# Working through a minibinder for limonene-1,2-epoxide hydrolase

The target is limonene-1,2-epoxide hydrolase from Hyphomicrobiales, possibly one domain of it, and the starting design is a 64-residue minibinder.

Target sequence: MLVAGDIAYEVRYDLGWPHVVRGRTELMDQFKGYIGSIRLQSADELFVNKAANGRVVVVEYDIHGMVLATGAKYENRFCSSIELENRKIARWRDYMDSHAAWNALTAKGS

Starting design: MDLYEELKSNPEAVRILRKYGPRGFPIFFIAKYAEDSVSEEFIEEVKEFFKSAFKLYSLLLEEQ

Backbone model:
């Protein structure tokens, strides 16, 4: 497994979810839950850069998809700051447009 | 062989994509292949891995 057992996954936005998810299992559950709500169809506007220390990678991208419960079109933009240690992800800080996500996830339908 | 076809023919990659989706998959690639210093060539590989994961996931959703 490529993720440290004590990884800290930080949710840098406020949707009423926990702001820190600790541990590999909890992280994988987060992503499993995400695709249970959102059908991801494509991504673009990809920008990847590295910090001067060579241990942090920043990935920016837009996503295009659909809210499964309602069929509503969903678009967002992410910025992930990923710190590597001993060839594993030690810390992952996630940013996105929480207003777009809130509107999409609380909509009643199309 | 391009990365998309390599992933499509890998049962483990397909299983992980079906269960967890593509959003985290490229980031795990970063961790697996990164050394102590991340090169510009590696950055381009991350981009291609990201695109391939999303493309494959879209195909997997259509096959359900």
């Amino acid at each position: 497994m490529l993720v440290a057992g004590d990884i800290a996954y930080e949710v840098r936005y406020d949707l009423g979810w926990p702001h820190v998810v600790r541990g590999r299992t909890e992280l994988m559950d987060q992503f499993k839950g995400y695709i249970g709500s959102i059908r991801l169809q494509s991504a673009d506007e990809l920008f990847v850069n590295k910090a001067a220390n060579g241990r942090v990678v920043v990935v920016e991208y837009d996503i295009h998809g659909m809210v499964l419960a309602t069929g509503a079109k969903y678009e967002n933009r992410f910025c992930s700051s990923i710190e590597l240690e001993n060839r594993k992800i030690a810390r992952w800080r996630d940013y996105m447009d929480s207003h777009a996500a809130w509107n999409a996830l609380t909509a009643k339908g199309s | 062989m391009d990365l998309y076809e390599e992933l499509k023919s890998n049962p483990e990659a397909v299983r992980i994509l079906r269960k967890y989706g593509p959003r985290g998959f490229p980031i795990f690639f970063i961790a697996k292949y990164a050394e102590d210093s991340v090169s510009e060539e590696f950055i381009e590989e991350v981009k291609e891995f990201f695109k391939s994961a999303f493309k494959l996931y879209s195909l997997l959703l259509e096959e359900q």

Every structure and binding effect here comes from computation, not from experiment.

The binder's third helix lies against a largely nonpolar surface. There Ile27 meets target Ile82, Ile89 and Trp92, and Phe28 meets target Val3, Leu27, Met28 and Trp92. Binder Arg23 forms a salt bridge with target Asp94 and hydrogen bonds to target Tyr9 and Tyr61. The loop after this helix reaches target Arg87, and the fourth helix runs along the target between Arg39 and Val48.

Each mutant carries one or more swaps in the binder and is compared with the best design so far, initially the starting design.

## Mutant 1

Problem: Is predicted binding gained or reduced with F28M?

Solution: Reduced. Binder Phe28, in the third helix, rests among target Val3, Leu27, Met28 and Trp92, and the mutant cannot be placed on the target with confidence. Methionine is also hydrophobic, but its flexible chain probably replaces a broad, rigid ring poorly.

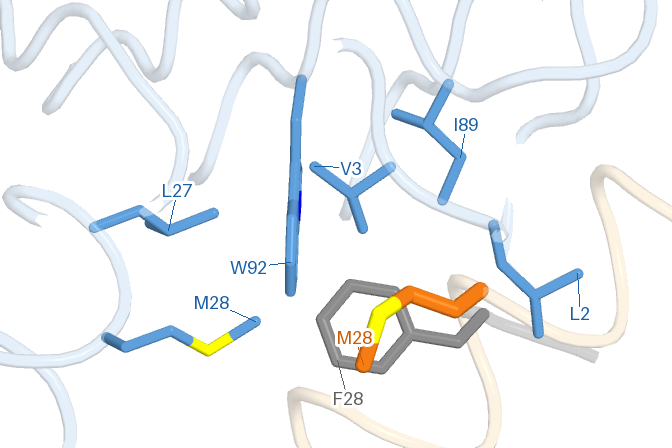
F28M near target Val3, Leu27, Met28 and Trp92, with the old side chain gray, the new one orange and target residues blue. Each close-up shows one of several predicted models, with close polar atoms joined by dashes; the text counts only contacts that most of the models share.

## Mutant 2

Problem: Is complex formation predicted to be favoured or disfavoured by G21L with Y57W?

Solution: Disfavoured. Binder Gly21, just before the third helix, only grazes target Ile35, while Tyr57, in the fourth, grazes target Ile35 and Leu40. Both swaps add bulk, and leucine may restrict a turn that glycine allows. With no reliable model of the complex, neither can be singled out.

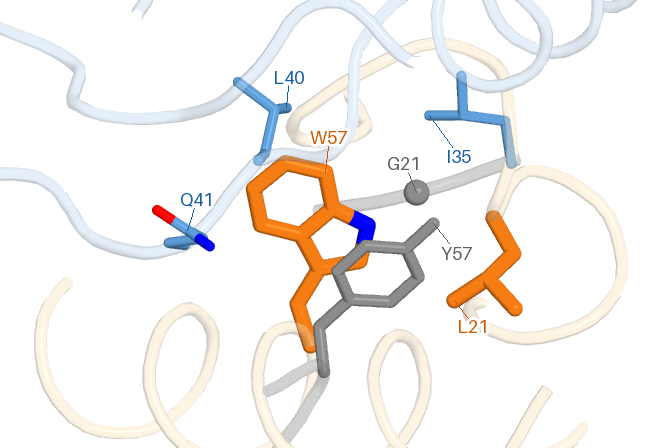
G21L and Y57W laid onto the earlier design's pose, near target Ile35, Leu40 and Gln41.

## Mutant 3

Problem: How does predicted affinity change with A34Y and K47Y?

Solution: It falls. Binder Ala34, in the long loop, makes a backbone hydrogen bond to target Arg87, and Lys47, in the fourth helix, leans on target Leu46 and Val48. A large ring might be awkward at either site, but the mutant's placement is too uncertain to tell.

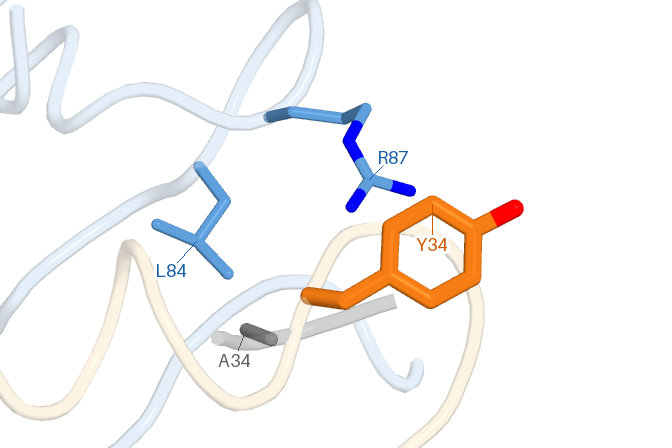
A34Y beside target Leu84 and Arg87.

## Mutant 4

Problem: Would Y20L with I43F be expected to bind any differently from the best design so far?

Solution: Yes, more weakly. Binder Tyr20, in the second helix, covers target Met28 and Lys32, and Ile43, in the fourth, touches target Val48. No dependable binding arrangement emerges. Losing a ring at one site or gaining one at the other could be responsible.

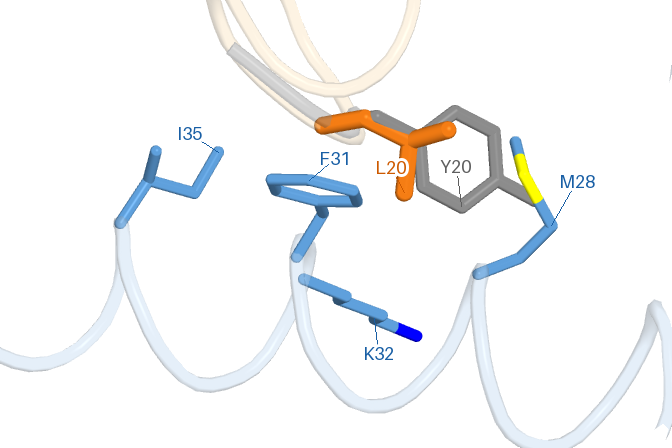
Y20L laid onto the earlier design's pose, near target Met28, Phe31, Lys32 and Ile35.

## Mutant 5

Problem: Is modelled binding gained or reduced with I27R and A34G?

Solution: Reduced. Arginine brings a charge to the binder position that faces target Ile82, Ile89 and Trp92, where burying it is likely costly. Glycine may also loosen the binder loop that bonds to target Arg87. The complex is poorly defined, and the two effects cannot be separated.

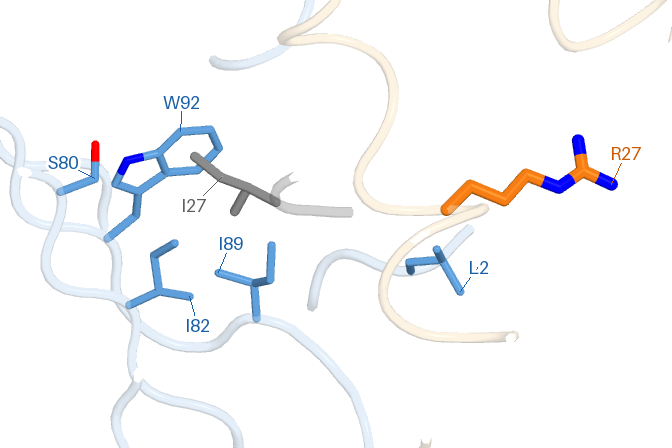
I27R laid onto the earlier design's pose, near target Ile82, Ile89 and Trp92.

## Mutant 6

Problem: Do the predictions favour or disfavour complex formation with R18Q and G21K?

Solution: They strongly disfavour it. Binder Arg18, in the second helix, and Gly21 only brush target Ile35, so lost contacts explain little, and the mutant has no trustworthy placement. Both mutants that replace Gly21 fare badly, suggesting that the turn needs glycine, though each carries another swap.

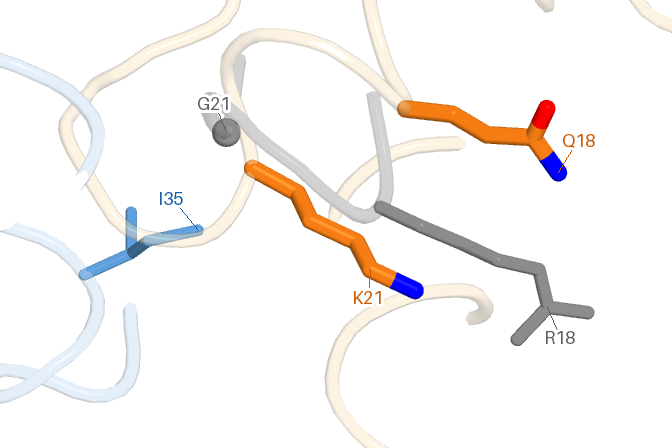
R18Q and G21K laid onto the earlier design's pose, near target Ile35.

## Mutant 7

Problem: What happens to predicted affinity with I27F?

Solution: It rises. Like the isoleucine, binder Phe27 touches target Ile82 and Trp92, but it trades target Ile89 for Val59, Tyr61 and Ser80. The larger nonpolar side chain seems to fill this hydrophobic site better, despite lost loop contacts with target Leu2, Leu84 and Arg87. I27F is carried forward.

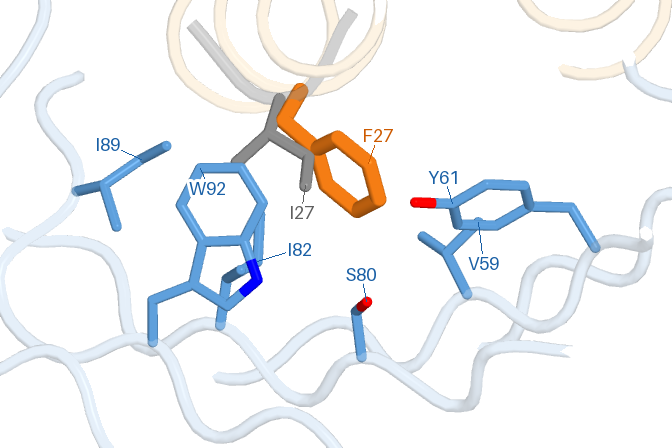
I27F among target Val59, Tyr61, Ser80, Ile82, Ile89 and Trp92.

## Mutant 8

Problem: Would I43M be predicted to bind any differently from the best design so far?

Solution: No, essentially no differently. Binder Met43 keeps the isoleucine's contact with target Val48 and also reaches target Lys50. The extra reach brings no clear benefit, perhaps because it is offset by the cost of ordering a flexible chain. Ile43 stays.

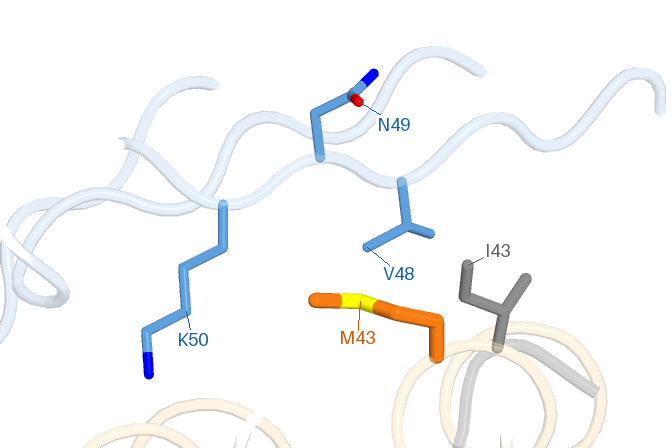
I43M beside target Val48, Asn49 and Lys50.

## Mutant 9

Problem: Is computed binding gained or reduced with F28M and A31V?

Solution: Reduced. Binder Met28 keeps the ring's current contacts with target Leu2 and Val3 but loses Ile89. In the binder loop, Val31 also gives up target Ile89, keeping Lys88 and adding Leu84 and Arg87. Binder Lys19 ends up near the like-charged target Lys32. Since F28M is unfavourable alone in mutant 1, it is the likelier cause.

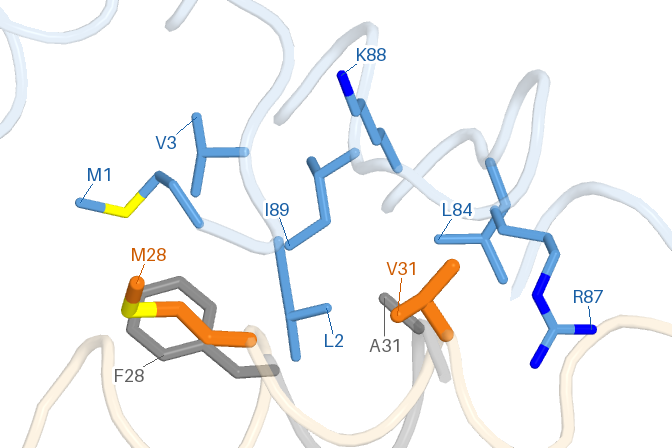
F28M and A31V near target Leu2, Val3, Leu84, Arg87, Lys88 and Ile89.

## Mutant 10

Problem: Is the modelled complex favoured or disfavoured by F27Y?

Solution: Disfavoured. Binder Tyr27 leaves the phenylalanine's partners Val59, Tyr61, Ser80 and Ile82 on the target, keeps Trp92, and turns to Val3, Met28 and Ile89. The added hydroxyl may be too polar or too bulky for the original spot. Binder Lys19 again approaches target Lys32.

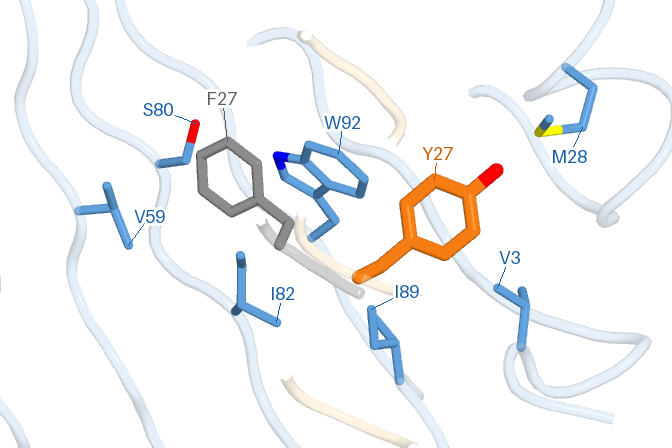
F27Y near target Val3, Met28, Val59, Ile82, Ile89 and Trp92.

## Mutant 11

Problem: How does predicted affinity respond to V46I, F54R and S58N?

Solution: It falls sharply. All lie in the binder's fourth helix. Val46 hardly meets target Val48, Phe54 covers target Leu40, Ser42, Ala43 and Ile63, and Ser58 hydrogen bonds to the backbone of target Gln41. Putting a charge on the largely nonpolar patch under Phe54 is a plausible cause, but the swaps come together and no convincing complex results.

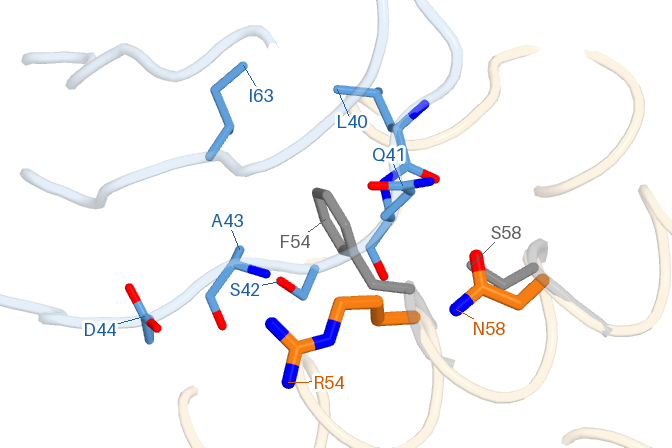
F54R and S58N laid onto the earlier design's pose, near target Leu40, Gln41, Ser42, Ala43 and Ile63.

## Mutant 12

Problem: Would Y20L, A34K and I43L be expected to bind any differently from the best design so far?

Solution: Yes, much more weakly. Binder Tyr20 again loses the ring that covers target Met28 and Lys32. Binder Lys34 brings positive charge where alanine skims target Lys50 and Leu84, and Leu43 reshapes the side chain facing target Val48. The placement is unreliable, so the blame remains undivided.

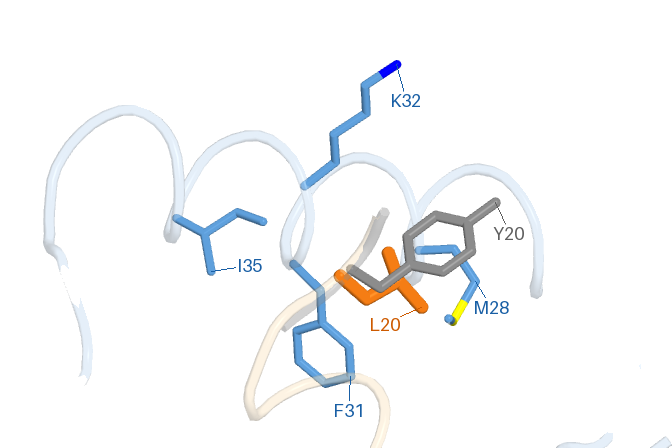
Y20L laid onto the earlier design's pose, beside target Met28, Phe31, Lys32 and Ile35.

## Mutant 13

Problem: Is predicted binding gained or reduced with K19E and K47R?

Solution: Gained. Binder Lys19, in the second helix, makes only glancing contact with target Lys32 and Ile35, whereas Glu19 forms a salt bridge with that lysine. Binder Arg47 keeps the contact with target Leu46 and adds a hydrogen bond to its backbone. Either or both could account for the gain, and both are carried forward.

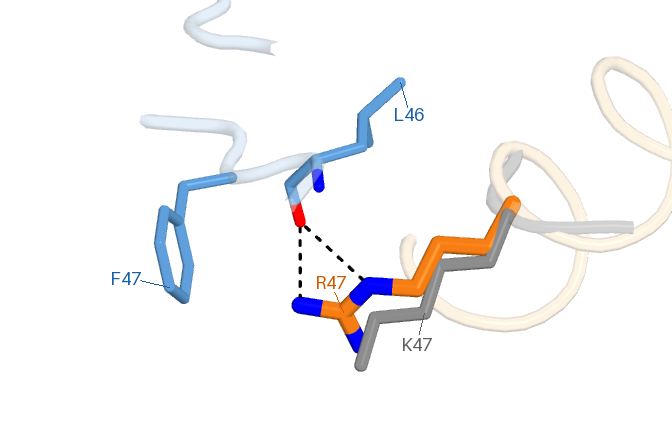
K47R beside target Leu46 and Phe47.

## Mutant 14

Problem: Is complex formation predicted to be favoured or disfavoured by Y57N?

Solution: Disfavoured. Binder Asn57 hydrogen bonds to the backbone of target Leu40, a residue the tyrosine merely skirts. However, the binder settles differently, and its Phe27 loses target Tyr61 and Ser80. The new bond apparently does not repay the rearrangement or the loss of the ring.

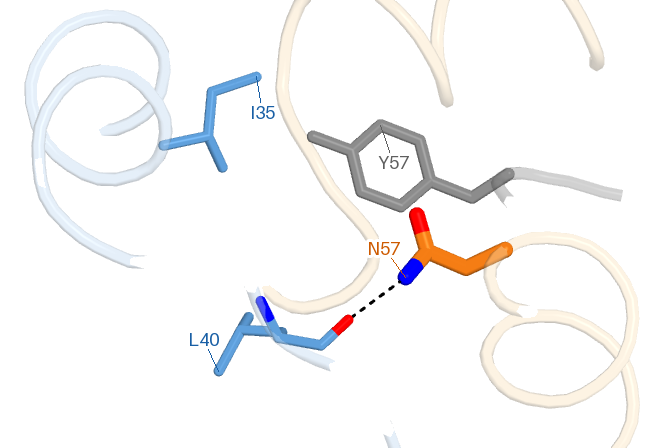
Y57N near target Ile35 and Leu40.

## Mutant 15

Problem: What does L7F do to predicted affinity?

Solution: It lowers it. Neither leucine nor phenylalanine at this position in the binder's first helix touches the target consistently. Binder Arg23 loses contact with target Tyr34, but the interface offers no direct explanation. The larger ring may disturb the binder's own packing.

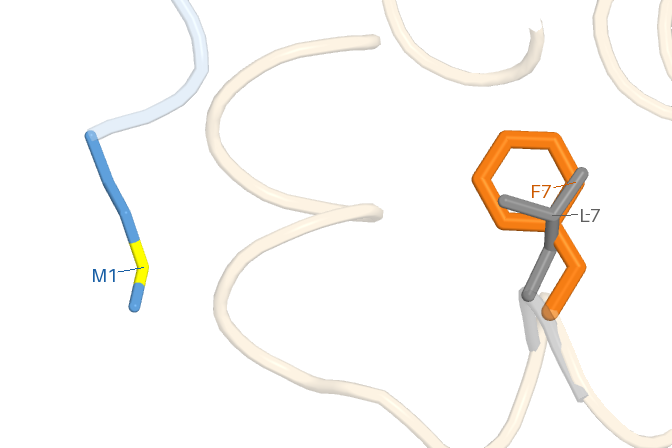
L7F with target Met1.

## Mutant 16

Problem: Would F54Y be modelled as binding any differently from the best design so far?

Solution: Yes, more weakly. Either ring at this binder position touches target Leu40, Gln41, Ser42 and Ala43, so local contacts do not explain the drop. The hydroxyl may shed water without finding a partner. Farther off, some contacts form while others break, including the bond from binder Ala34 to target Arg87.

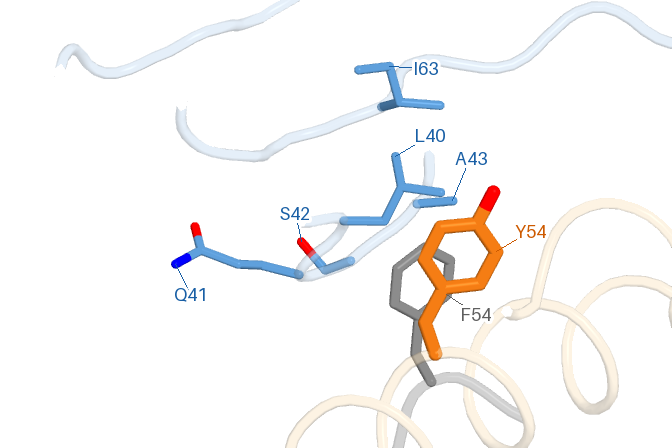
F54Y against target Leu40, Gln41, Ser42, Ala43 and Ile63.

## Mutant 17

Problem: Is computed binding gained or reduced with S37E, S39T and I43V?

Solution: Gained. In the binder loop, Glu37 reaches target Gly54 where serine has no lasting contact, while Thr39, like its predecessor, has no regular partner. Binder Val43 still touches target Val48. The binder also reseats: its Phe27 exchanges target Val59, Tyr61 and Ser80 for Ile89 and a backbone hydrogen bond with Leu2. The gain may lie in this new fit, and no single swap can be credited. All three are carried forward.

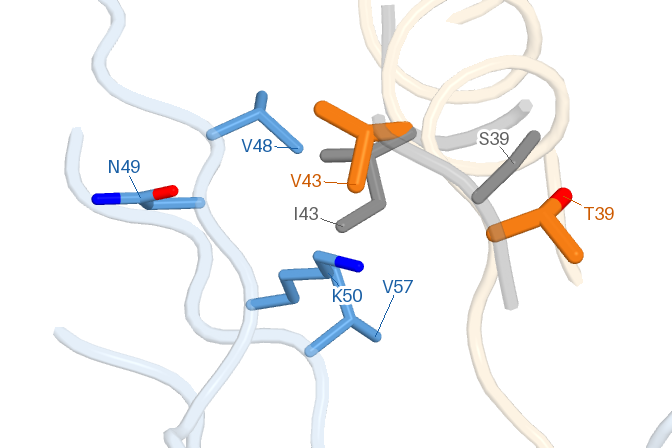
I43V and S39T near target Val48, Asn49, Lys50 and Val57, with the old binder laid onto the new pose.

## Mutant 18

Problem: Do the predictions favour or disfavour complex formation with E37V and F54E?

Solution: They strongly disfavour it. Binder Val37 nearly loses touch with target Gly54. Binder Glu54 keeps target Ser42 but replaces the ring's packing against target Ala43 with a hydrogen bond to its backbone. The binder moves, and its Phe27 loses the backbone bond to target Leu2. A charge at position 54 is again suspect, though not tested alone.

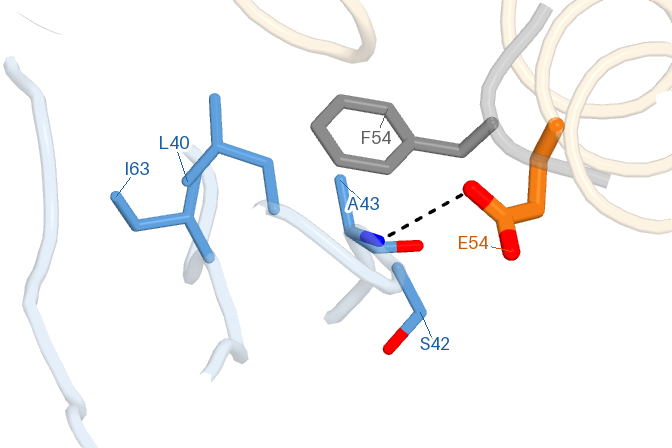
F54E near target Leu40, Ser42, Ala43 and Ile63.

## What this target wants

The best design overall is mutant 17, which carries K19E, I27F, S37E, S39T, I43V and K47R. It is predicted to bind far better than the starting design, with a confidently modelled interface.

Final design: MDLYEELKSNPEAVRILREYGPRGFPFFFIAKYAEDEVTEEFVEEVREFFKSAFKLYSLLLEEQ

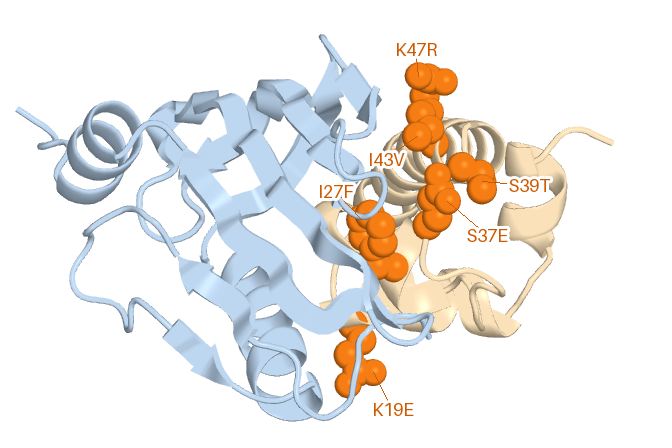
The whole final complex, with the target pale blue, the binder pale orange and the side chains that differ from the start as orange spheres.

The predictions favour phenylalanine at three binder positions. Phe27 lies against target Ile82, Ile89 and Trp92, and does better than isoleucine or tyrosine. Phe28, against target Val3, Leu27, Met28 and Phe31, does better than methionine. Phe54, over target Ser42 and Ala43, does better than tyrosine. Binder Arg23, which pairs with target Asp94, and Phe50, against target Leu46 and Tyr61, also carry the interface, though neither is varied.

Around these, the predictions favour binder Glu19 opposite target Lys32, Arg47 within reach of the target backbone at Leu46 to Val48, and Glu37 near target Gly54, although each arrives with other swaps. A modest hydrophobic residue at binder position 43 suits target Val48.

They argue against hydroxyls on the rings at binder positions 27 and 54 and, on evidence from combined swaps, against charges there or replacing binder Tyr20, Gly21 or Ala34. They also favour keeping binder Leu7 and Tyr57, which shows that a residue with little target contact is not necessarily free to change.